# A nanobody against a Pseudomonas antitoxin domain

A phenylalanine on one of the target's helices lies between residues from all three CDRs of the starting nanobody. The target is an antitoxin Xre/MbcA/ParS toxin-binding domain-containing protein from Pseudomonas.

Target sequence: MSTIPADQQANFSDVLEAALSLYNGDVEAARHWMANSVKGLGGKSPVTMLATREETQSVLDYIRRLEHGFGA

Starting nanobody: EVQLQASGGGLVQAGGSLRLSCAASGRTSFIVGMAWFRQAPGKEREFVTAINLFLDTTSYTDSVKGRFTISRDNAKNTVYLEMNSLKPEDTAVYYCATSEIFSDEIDGGLFPYGYWGQGTQVTVSS

Predicted complex (target, then binder):
């Protein structure tokens, strides 16, 4: 049985949960956003930014900025 | 938890076609991969095909390449298996399965699928 590194699975799960929150539970919107180029991430797609926690944190921080752009 | 319902099986003549459906319900937000497996009488369950719902990448076992196509309906949490040029050796119960484990390689039998449907019978007569 092939397994992926546990940290990459955690990275994926964290980003998906954040993307679902950003899109108010709209699964297809979240999947589409994660799989496609995002200008605010230098044109990379979120699913390509899961190999390291540093890259993944950049995605999570970006989502946080989108959700809380007025303050916090 | 995810519930899977496979349908569309039946009896068909060799050379014919069938379309199977697998509808997912329940906690579907975290589904990454959906797959079809089959089990013929007296044989082990074997991988047929899978699709990654994020990347839209697909994988097929060699014996069905060019004849079977997996696809999905984004709006309905449903995947389809279009089976063409059916052969008697395709006779089996076809099961759909899902996984929440992310991978850019959906290796059939080695990839862990955690939720399974009850299956639908496909019978191909000669």
């Amino acid at each position: 049985m092939s397994t992926i590194p546990a940290d990459q699975q955690a990275n994926f799960s964290d980003v998906l949960e954040a993307a679902l929150s950003l899109y108010n539970g709209d699964v297809e919107a979240a999947r589409h956003w994660m799989a496609n180029s995002v200008k605010g991430l230098g044109g990379k797609s979120p699913v390509t930014m899961l190999a390291t926690r540093e890259e993944t944190q950049s995605v999570l921080d970006y989502i946080r900025r989108l959700e809380h752009g007025f303050g916090a | 938890e995810v519930q899977l319902q496979a349908s569309g099986g039946g009896l068909v003549q060799a050379g014919g076609s069938l379309r199977l459906s697998c509808a997912a319900s329940g906690r579907t937000s975290f589904i990454v991969g959906m797959a079809w497996f089959r089990q013929a009488p007296g044989k082990e369950r074997e991988f047929v095909t899978a699709i990654n719902l994020f990347l839209d990448t697909t994988s097929y076992t060699d014996s069905v390449k060019g004849r079977f196509t997996i696809s999905r309906d984004n709006a309905k949490n449903t995947v389809y298996l279009e089976m063409n040029s059916l052969k008697p050796e395709d006779t089996a119960v076809y099961y759909c399965a899902t996984s929440e484990i992310f991978s850019d390689e959906i290796d059939g039998g080695l990839f862990p699928y955690g939720y399974w449907g009850q299956g639908t019978q496909v019978t191909v007569s000669s």

All structures here are models, and every binding outcome is a prediction drawn from them. Numbering runs sequentially along each chain, without an antibody scheme. Mutations are always in the binder, and each candidate is built from and compared with the incumbent, the best design so far.

## CDR1 and its neighbors at the target's helices

The first candidate carries p.Ser29Ala, at a CDR1 serine that only brushes target Leu16, Leu20, Val27 and Arg31. It ranks higher and becomes the incumbent. Ala29 rests against target Val27 and forms a backbone hydrogen bond to target Arg31. A methyl probably suits this greasy spot better than a hydroxyl. Other contacts shift too, and binder Arg72 loses its salt bridge with target Glu28.

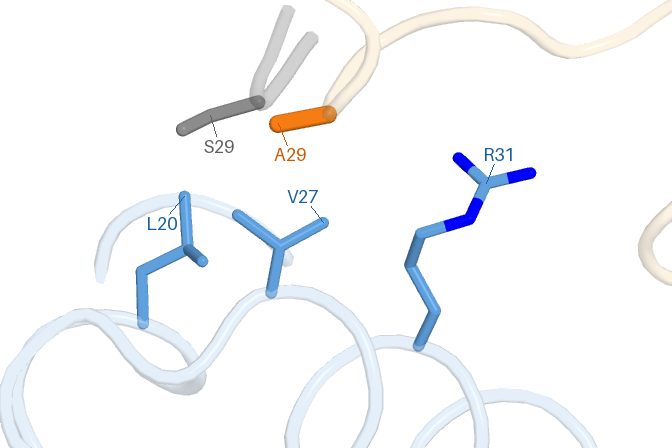
Close-up of p.Ser29Ala, with the old side chain gray, the new one orange, and target Leu20, Val27 and Arg31 blue. Each close-up shows one of several predicted models, with close polar atoms joined by dashes; the discussion ignores those that don't recur across predictions.

Next, p.Ala29Ser reverses that mutation, p.Phe30Arg replaces a ring lying against target Leu16 and Glu17, and p.Leu53His alters a CDR2 residue grazing target Arg31. Predicted binding is greatly reduced, and no reliable pose emerges. Losing nonpolar surface may be responsible, but the three effects cannot be separated.

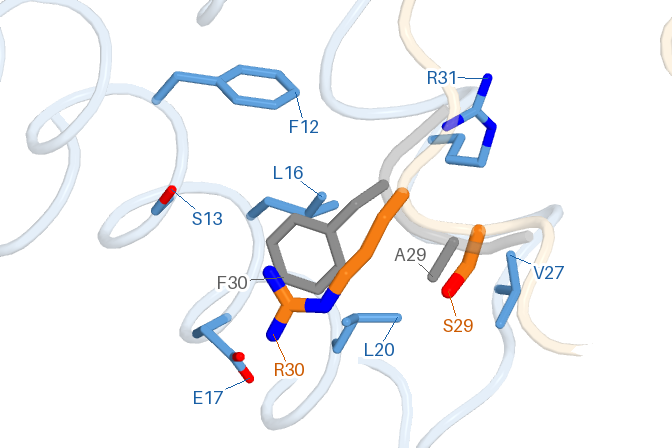
Mutations p.Phe30Arg and p.Ala29Ser, overlaid on the incumbent's pose near target Leu16, Glu17 and Val27.

Another candidate combines p.Thr28Ile, p.Val32Gly and, in CDR3, p.Ile101Pro. Val32 sits against target Phe12, the helix phenylalanine, while Thr28 and Ile101 lightly touch target Arg31 and Gln9, respectively. It ranks far lower and cannot be placed with confidence. Glycine removes a packing side chain and proline restricts the backbone, so either could contribute.

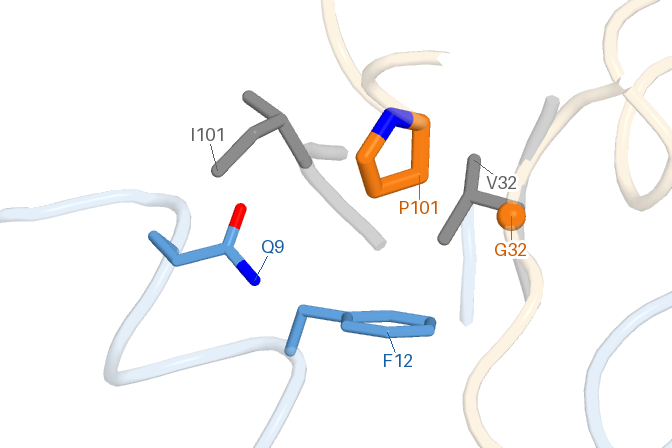
Mutations p.Ile101Pro and p.Val32Gly, overlaid on the incumbent's pose near target Gln9 and Phe12.

On its own, p.Val32Ile adds one carbon to the side chain meeting target Phe12. Predicted affinity decreases sharply. Ile32 still touches that ring, so the contacts do not explain the drop, though the space may be tight.

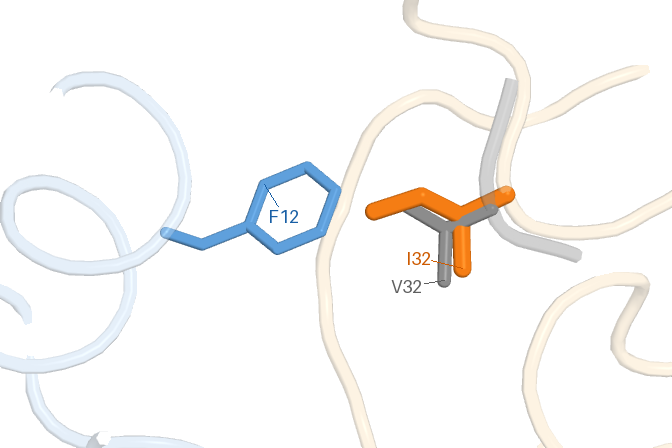
Mutation p.Val32Ile beside target Phe12.

The mutations p.Phe30Ser, p.Leu53Glu and p.Phe102Ser span the three CDRs. Phe30 covers target Leu16 and Glu17, and Leu53 skims target Arg31. Phe102 nestles among target Gln8, Phe12, Val47 and Leu50, with a backbone hydrogen bond to target Gln9. This candidate is predicted to bind far worse and has no dependable pose, plausibly because so much hydrophobic surface disappears.

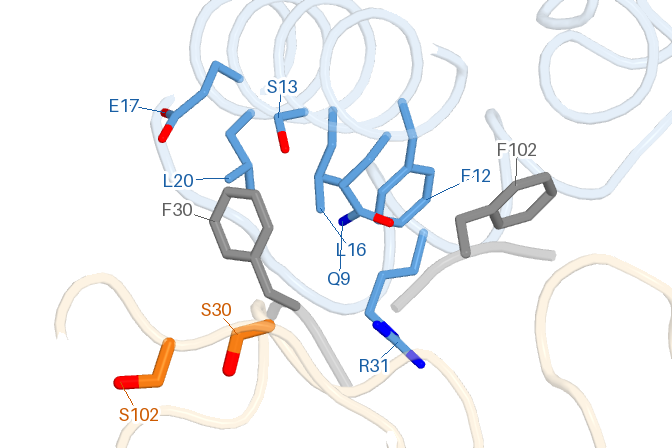
Mutations p.Phe102Ser and p.Phe30Ser, overlaid on the incumbent's pose near target Gln9, Phe12 and Leu16.

Then come p.Thr28Trp, p.Phe30Lys and p.Phe54Met. Thr28 grazes target Arg31, Phe30 meets target Leu16 and Glu17, and Phe54 in CDR2 lies against target Phe12, Arg31, Met34 and Val47. The candidate ranks much lower. Trp28 reaches target Val27, Lys30 forms a salt bridge with target Glu17, and Met54 keeps the old partners, while binder Glu100 loses its backbone hydrogen bond to target Gln9. The new contacts may not compensate for two missing phenyl rings.

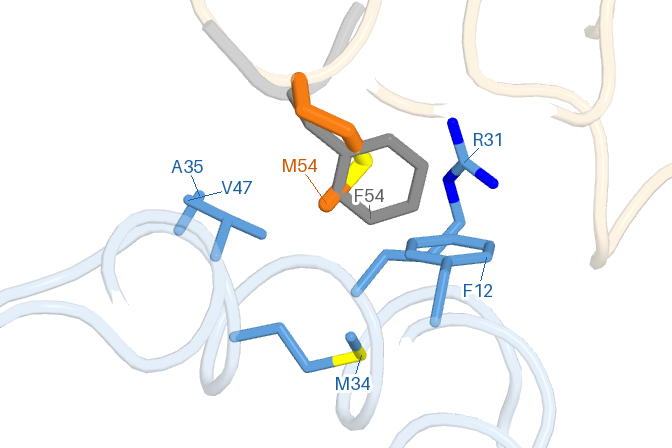
Mutation p.Phe54Met among target Phe12, Arg31, Met34 and Val47.

## CDR1 and CDR3 at the edges of the site

Here p.Phe30Tyr adds a hydroxyl to the ring beside target Leu16 and Glu17, while p.Asp104Leu and p.Pro112Asp change CDR3 residues with no lasting target contact. Predicted binding is improved, and all three carry forward in the new incumbent. Tyr30 stays against target Leu16 and hydrogen-bonds to target Glu17. Leu104 finds target Ala51, and Asp112 makes no stable contact. The hydrogen bond and the extra nonpolar contact are both plausible contributors, but neither is tested alone.

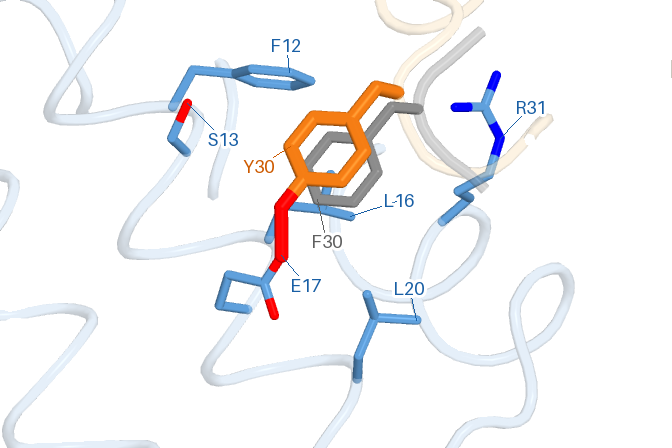
Mutation p.Phe30Tyr near target Leu16, Glu17 and Leu20.

The following candidate has p.Ile31Thr, p.Gly33Ala and p.Phe111Glu. Binder Ile31 hydrogen-bonds through the backbone to target Arg31, Gly33 has no regular partner, and Phe111 brushes target Ile4. Predicted binding is essentially unchanged, so the incumbent stays. Thr31 keeps the backbone bond, which likely explains its tolerance, and neither Ala33 nor Glu111 engages the target. Elsewhere, gains and losses seem to balance: for example, binder Thr28 takes over Ala29's hydrogen bond to target Arg31, and binder Leu104 leaves target Ala51.

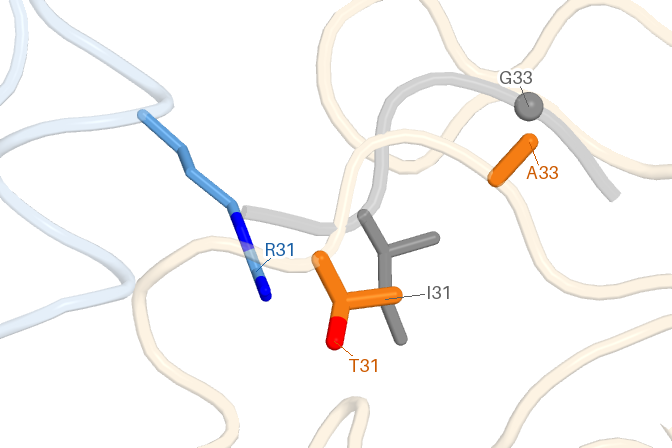
Mutations p.Ile31Thr and p.Gly33Ala, with target Arg31.

## CDR2 and CDR3 around target Phe12 and Val47

With p.Phe54Glu, p.Leu55Trp and p.Phe102Met, one candidate replaces both rings that contact target Phe12 and Val47, plus a leucine that skims target Val47 and Thr48. Predicted affinity decreases steeply, and no trustworthy pose is found. A charge at position 54 probably suits this largely nonpolar patch poorly, though the other mutations may share the blame.

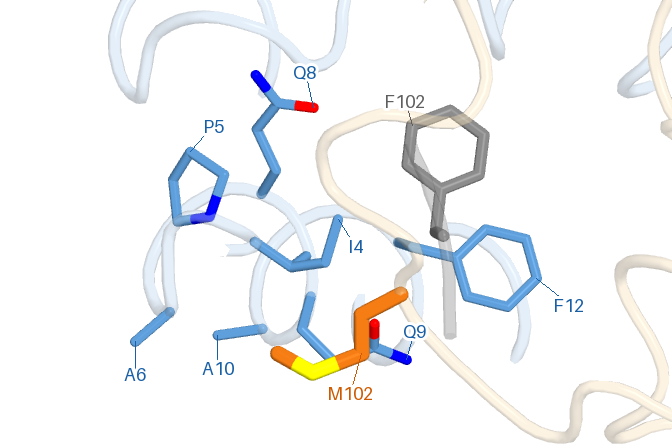
Mutation p.Phe102Met, overlaid on the incumbent's pose near target Gln8, Gln9 and Phe12.

In CDR2, p.Thr57Ser trims a methyl from a residue with no persistent target contact. It ranks about the same and is not kept. Ser57 also stays clear of the target, presumably leaving the interface undisturbed.

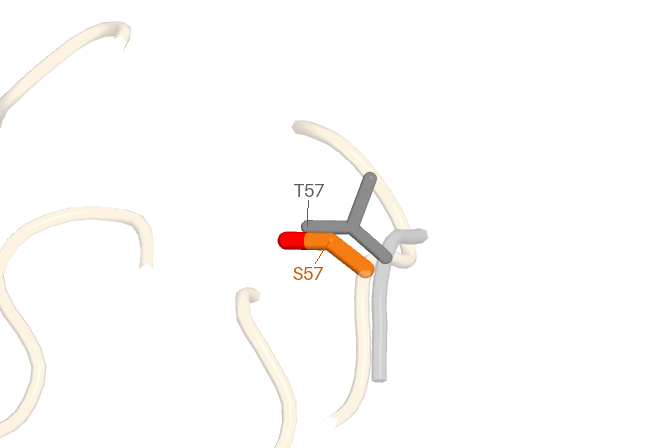
Mutation p.Thr57Ser, with no target residue close enough to draw.

The single mutation p.Phe102Val shrinks the side chain lying against target Phe12, Val47 and Leu50. This candidate is predicted to bind much worse, and its pose is uncertain. Valine is hydrophobic, but likely too short to fill the ring's place.

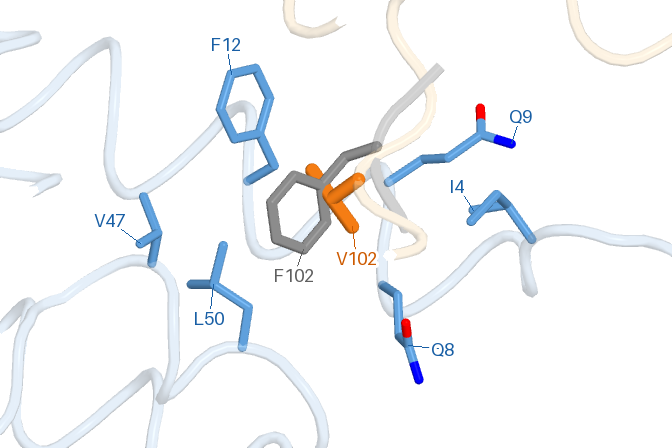
Mutation p.Phe102Val among target Phe12, Val47 and Leu50.

A longer aliphatic residue, p.Phe102Leu, takes the place of the same ring. Predicted binding is strongly reduced. Leu102 retains target Phe12 and the backbone bond to target Gln9 but misses target Val47 and Leu50, and binder Leu104 slips off target Ala51. Phenylalanine's reach and flat shape appear to matter beyond hydrophobicity alone.

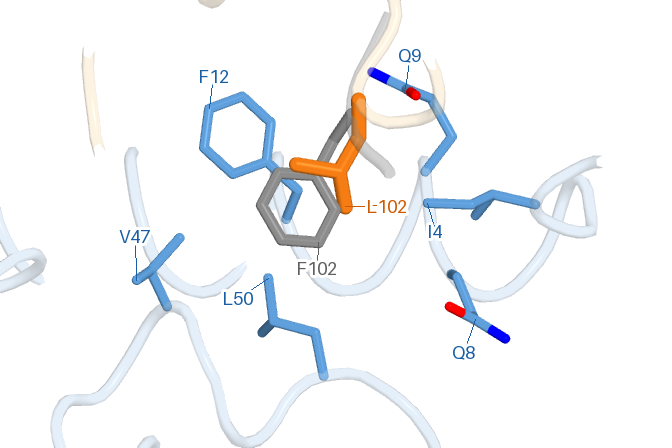
Mutation p.Phe102Leu with target Gln9, Phe12, Val47 and Leu50.

## The target's Val27 and Ala51 flanks

Back in CDR1, p.Ala29Tyr enlarges the residue that touches target Val27 and hydrogen-bonds to target Arg31. The result ranks far lower. Tyr29 contacts target Leu20 and Val27, the backbone bond passes to binder Thr28, and binder Leu104 loses target Ala51. Similar shifts are harmless in the p.Ile31Thr candidate, so the ring's bulk is the likelier problem.

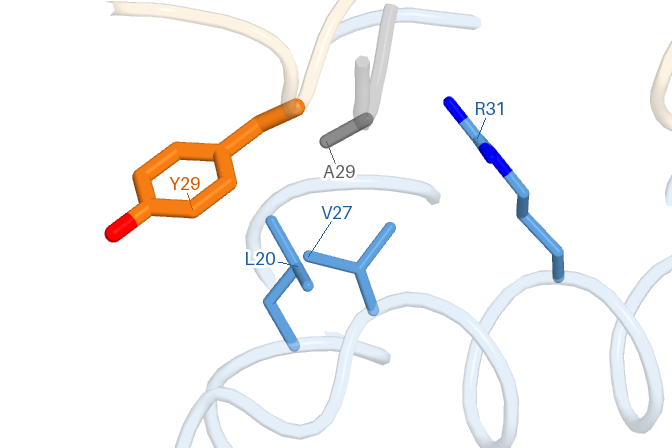
Mutation p.Ala29Tyr near target Leu20, Val27 and Arg31.

One candidate joins p.Tyr30Val, p.Phe102Tyr and p.Ser103Leu. Tyr30 engages target Leu16 and Glu17, Phe102 meets target Phe12, Val47 and Leu50, and Ser103 lies against target Ile4. Predicted affinity decreases greatly, with no convincing pose. Valine cannot offer Tyr30's side-chain hydrogen bond, and a hydroxyl at position 102 may sit badly among nonpolar neighbors, but no single cause is established.

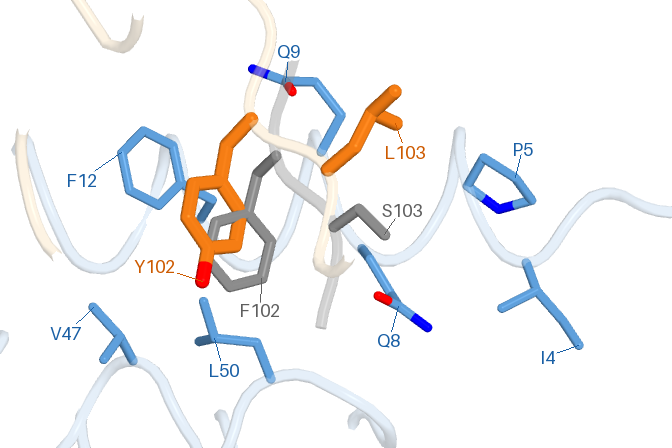
Mutations p.Phe102Tyr and p.Ser103Leu near target Ile4, Phe12, Val47 and Leu50.

Larger residues arrive with p.Thr28Arg, p.Ile31Tyr and p.Gly109Glu. Thr28 grazes target Val27 and Arg31, Ile31 makes its backbone bond to that arginine, and Gly109 in CDR3 has no consistent partner. The candidate is predicted to bind far worse and yields no credible pose. Repulsion between binder Arg28 and target Arg31, crowding and lost glycine flexibility are all possible causes.

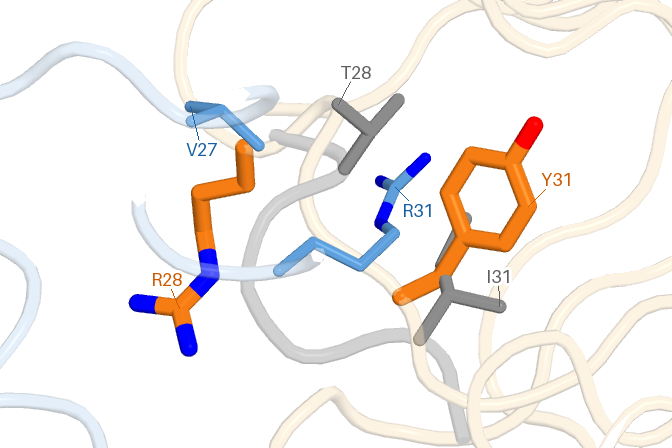
Mutations p.Ile31Tyr and p.Thr28Arg near target Val27 and Arg31.

In CDR3, p.Leu104Trp expands the side chain resting on target Ala51. It ranks lower. Trp104 touches target Gln8, Leu50 and Ala51 and hydrogen-bonds to the backbone of target Val47, while binder Ala29 gains target Leu20. These richer contacts do not account for the decline.

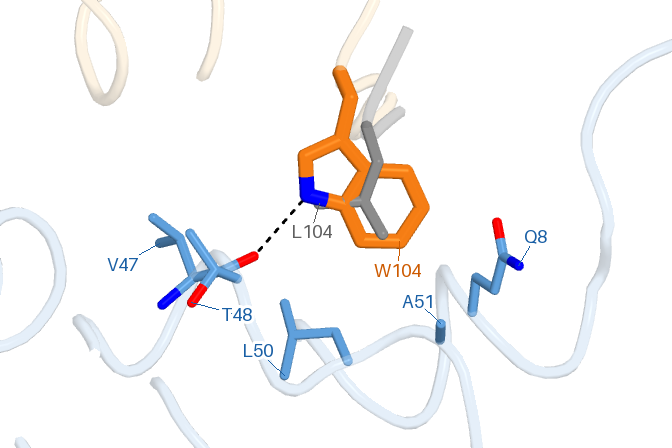
Mutation p.Leu104Trp among target Gln8, Val47, Leu50 and Ala51.

## The whole interface

The best design carries p.Ser29Ala, p.Phe30Tyr, p.Asp104Leu and p.Pro112Asp. It is predicted to bind far better than the starting nanobody, with a confidently modelled interface.

Final sequence: EVQLQASGGGLVQAGGSLRLSCAASGRTAYIVGMAWFRQAPGKEREFVTAINLFLDTTSYTDSVKGRFTISRDNAKNTVYLEMNSLKPEDTAVYYCATSEIFSLEIDGGLFDYGYWGQGTQVTVSS

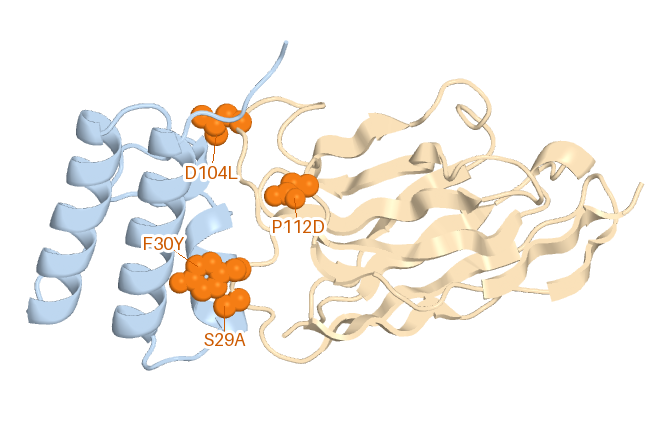
The final complex, with the target pale blue, the binder pale orange and the mutated side chains as orange spheres.

The predictions favor a closely fitted hydrophobic center, with binder Val32, Phe54 and Phe102 around target Phe12. The clearest evidence is for valine over isoleucine at 32, and for phenylalanine over valine or leucine at 102, where the ring also reaches target Val47 and Leu50. Phe54 is only changed alongside other residues, so its role is less certain.

Around that center, the models prefer a small nonpolar residue at binder position 29, facing target Val27. The best design also has Tyr30, covering target Leu16 while bonding to target Glu17, and Leu104 at target Ala51. Backbone hydrogen bonds tie CDR1 to target Arg31 and CDR3 to target Gln9, and binder Ile101 and Ser103 meet target Ile4.

The predictions argue against shrinking the central rings or making them polar, and against bulky aromatics at binder positions 29 and 104, even when those add contacts.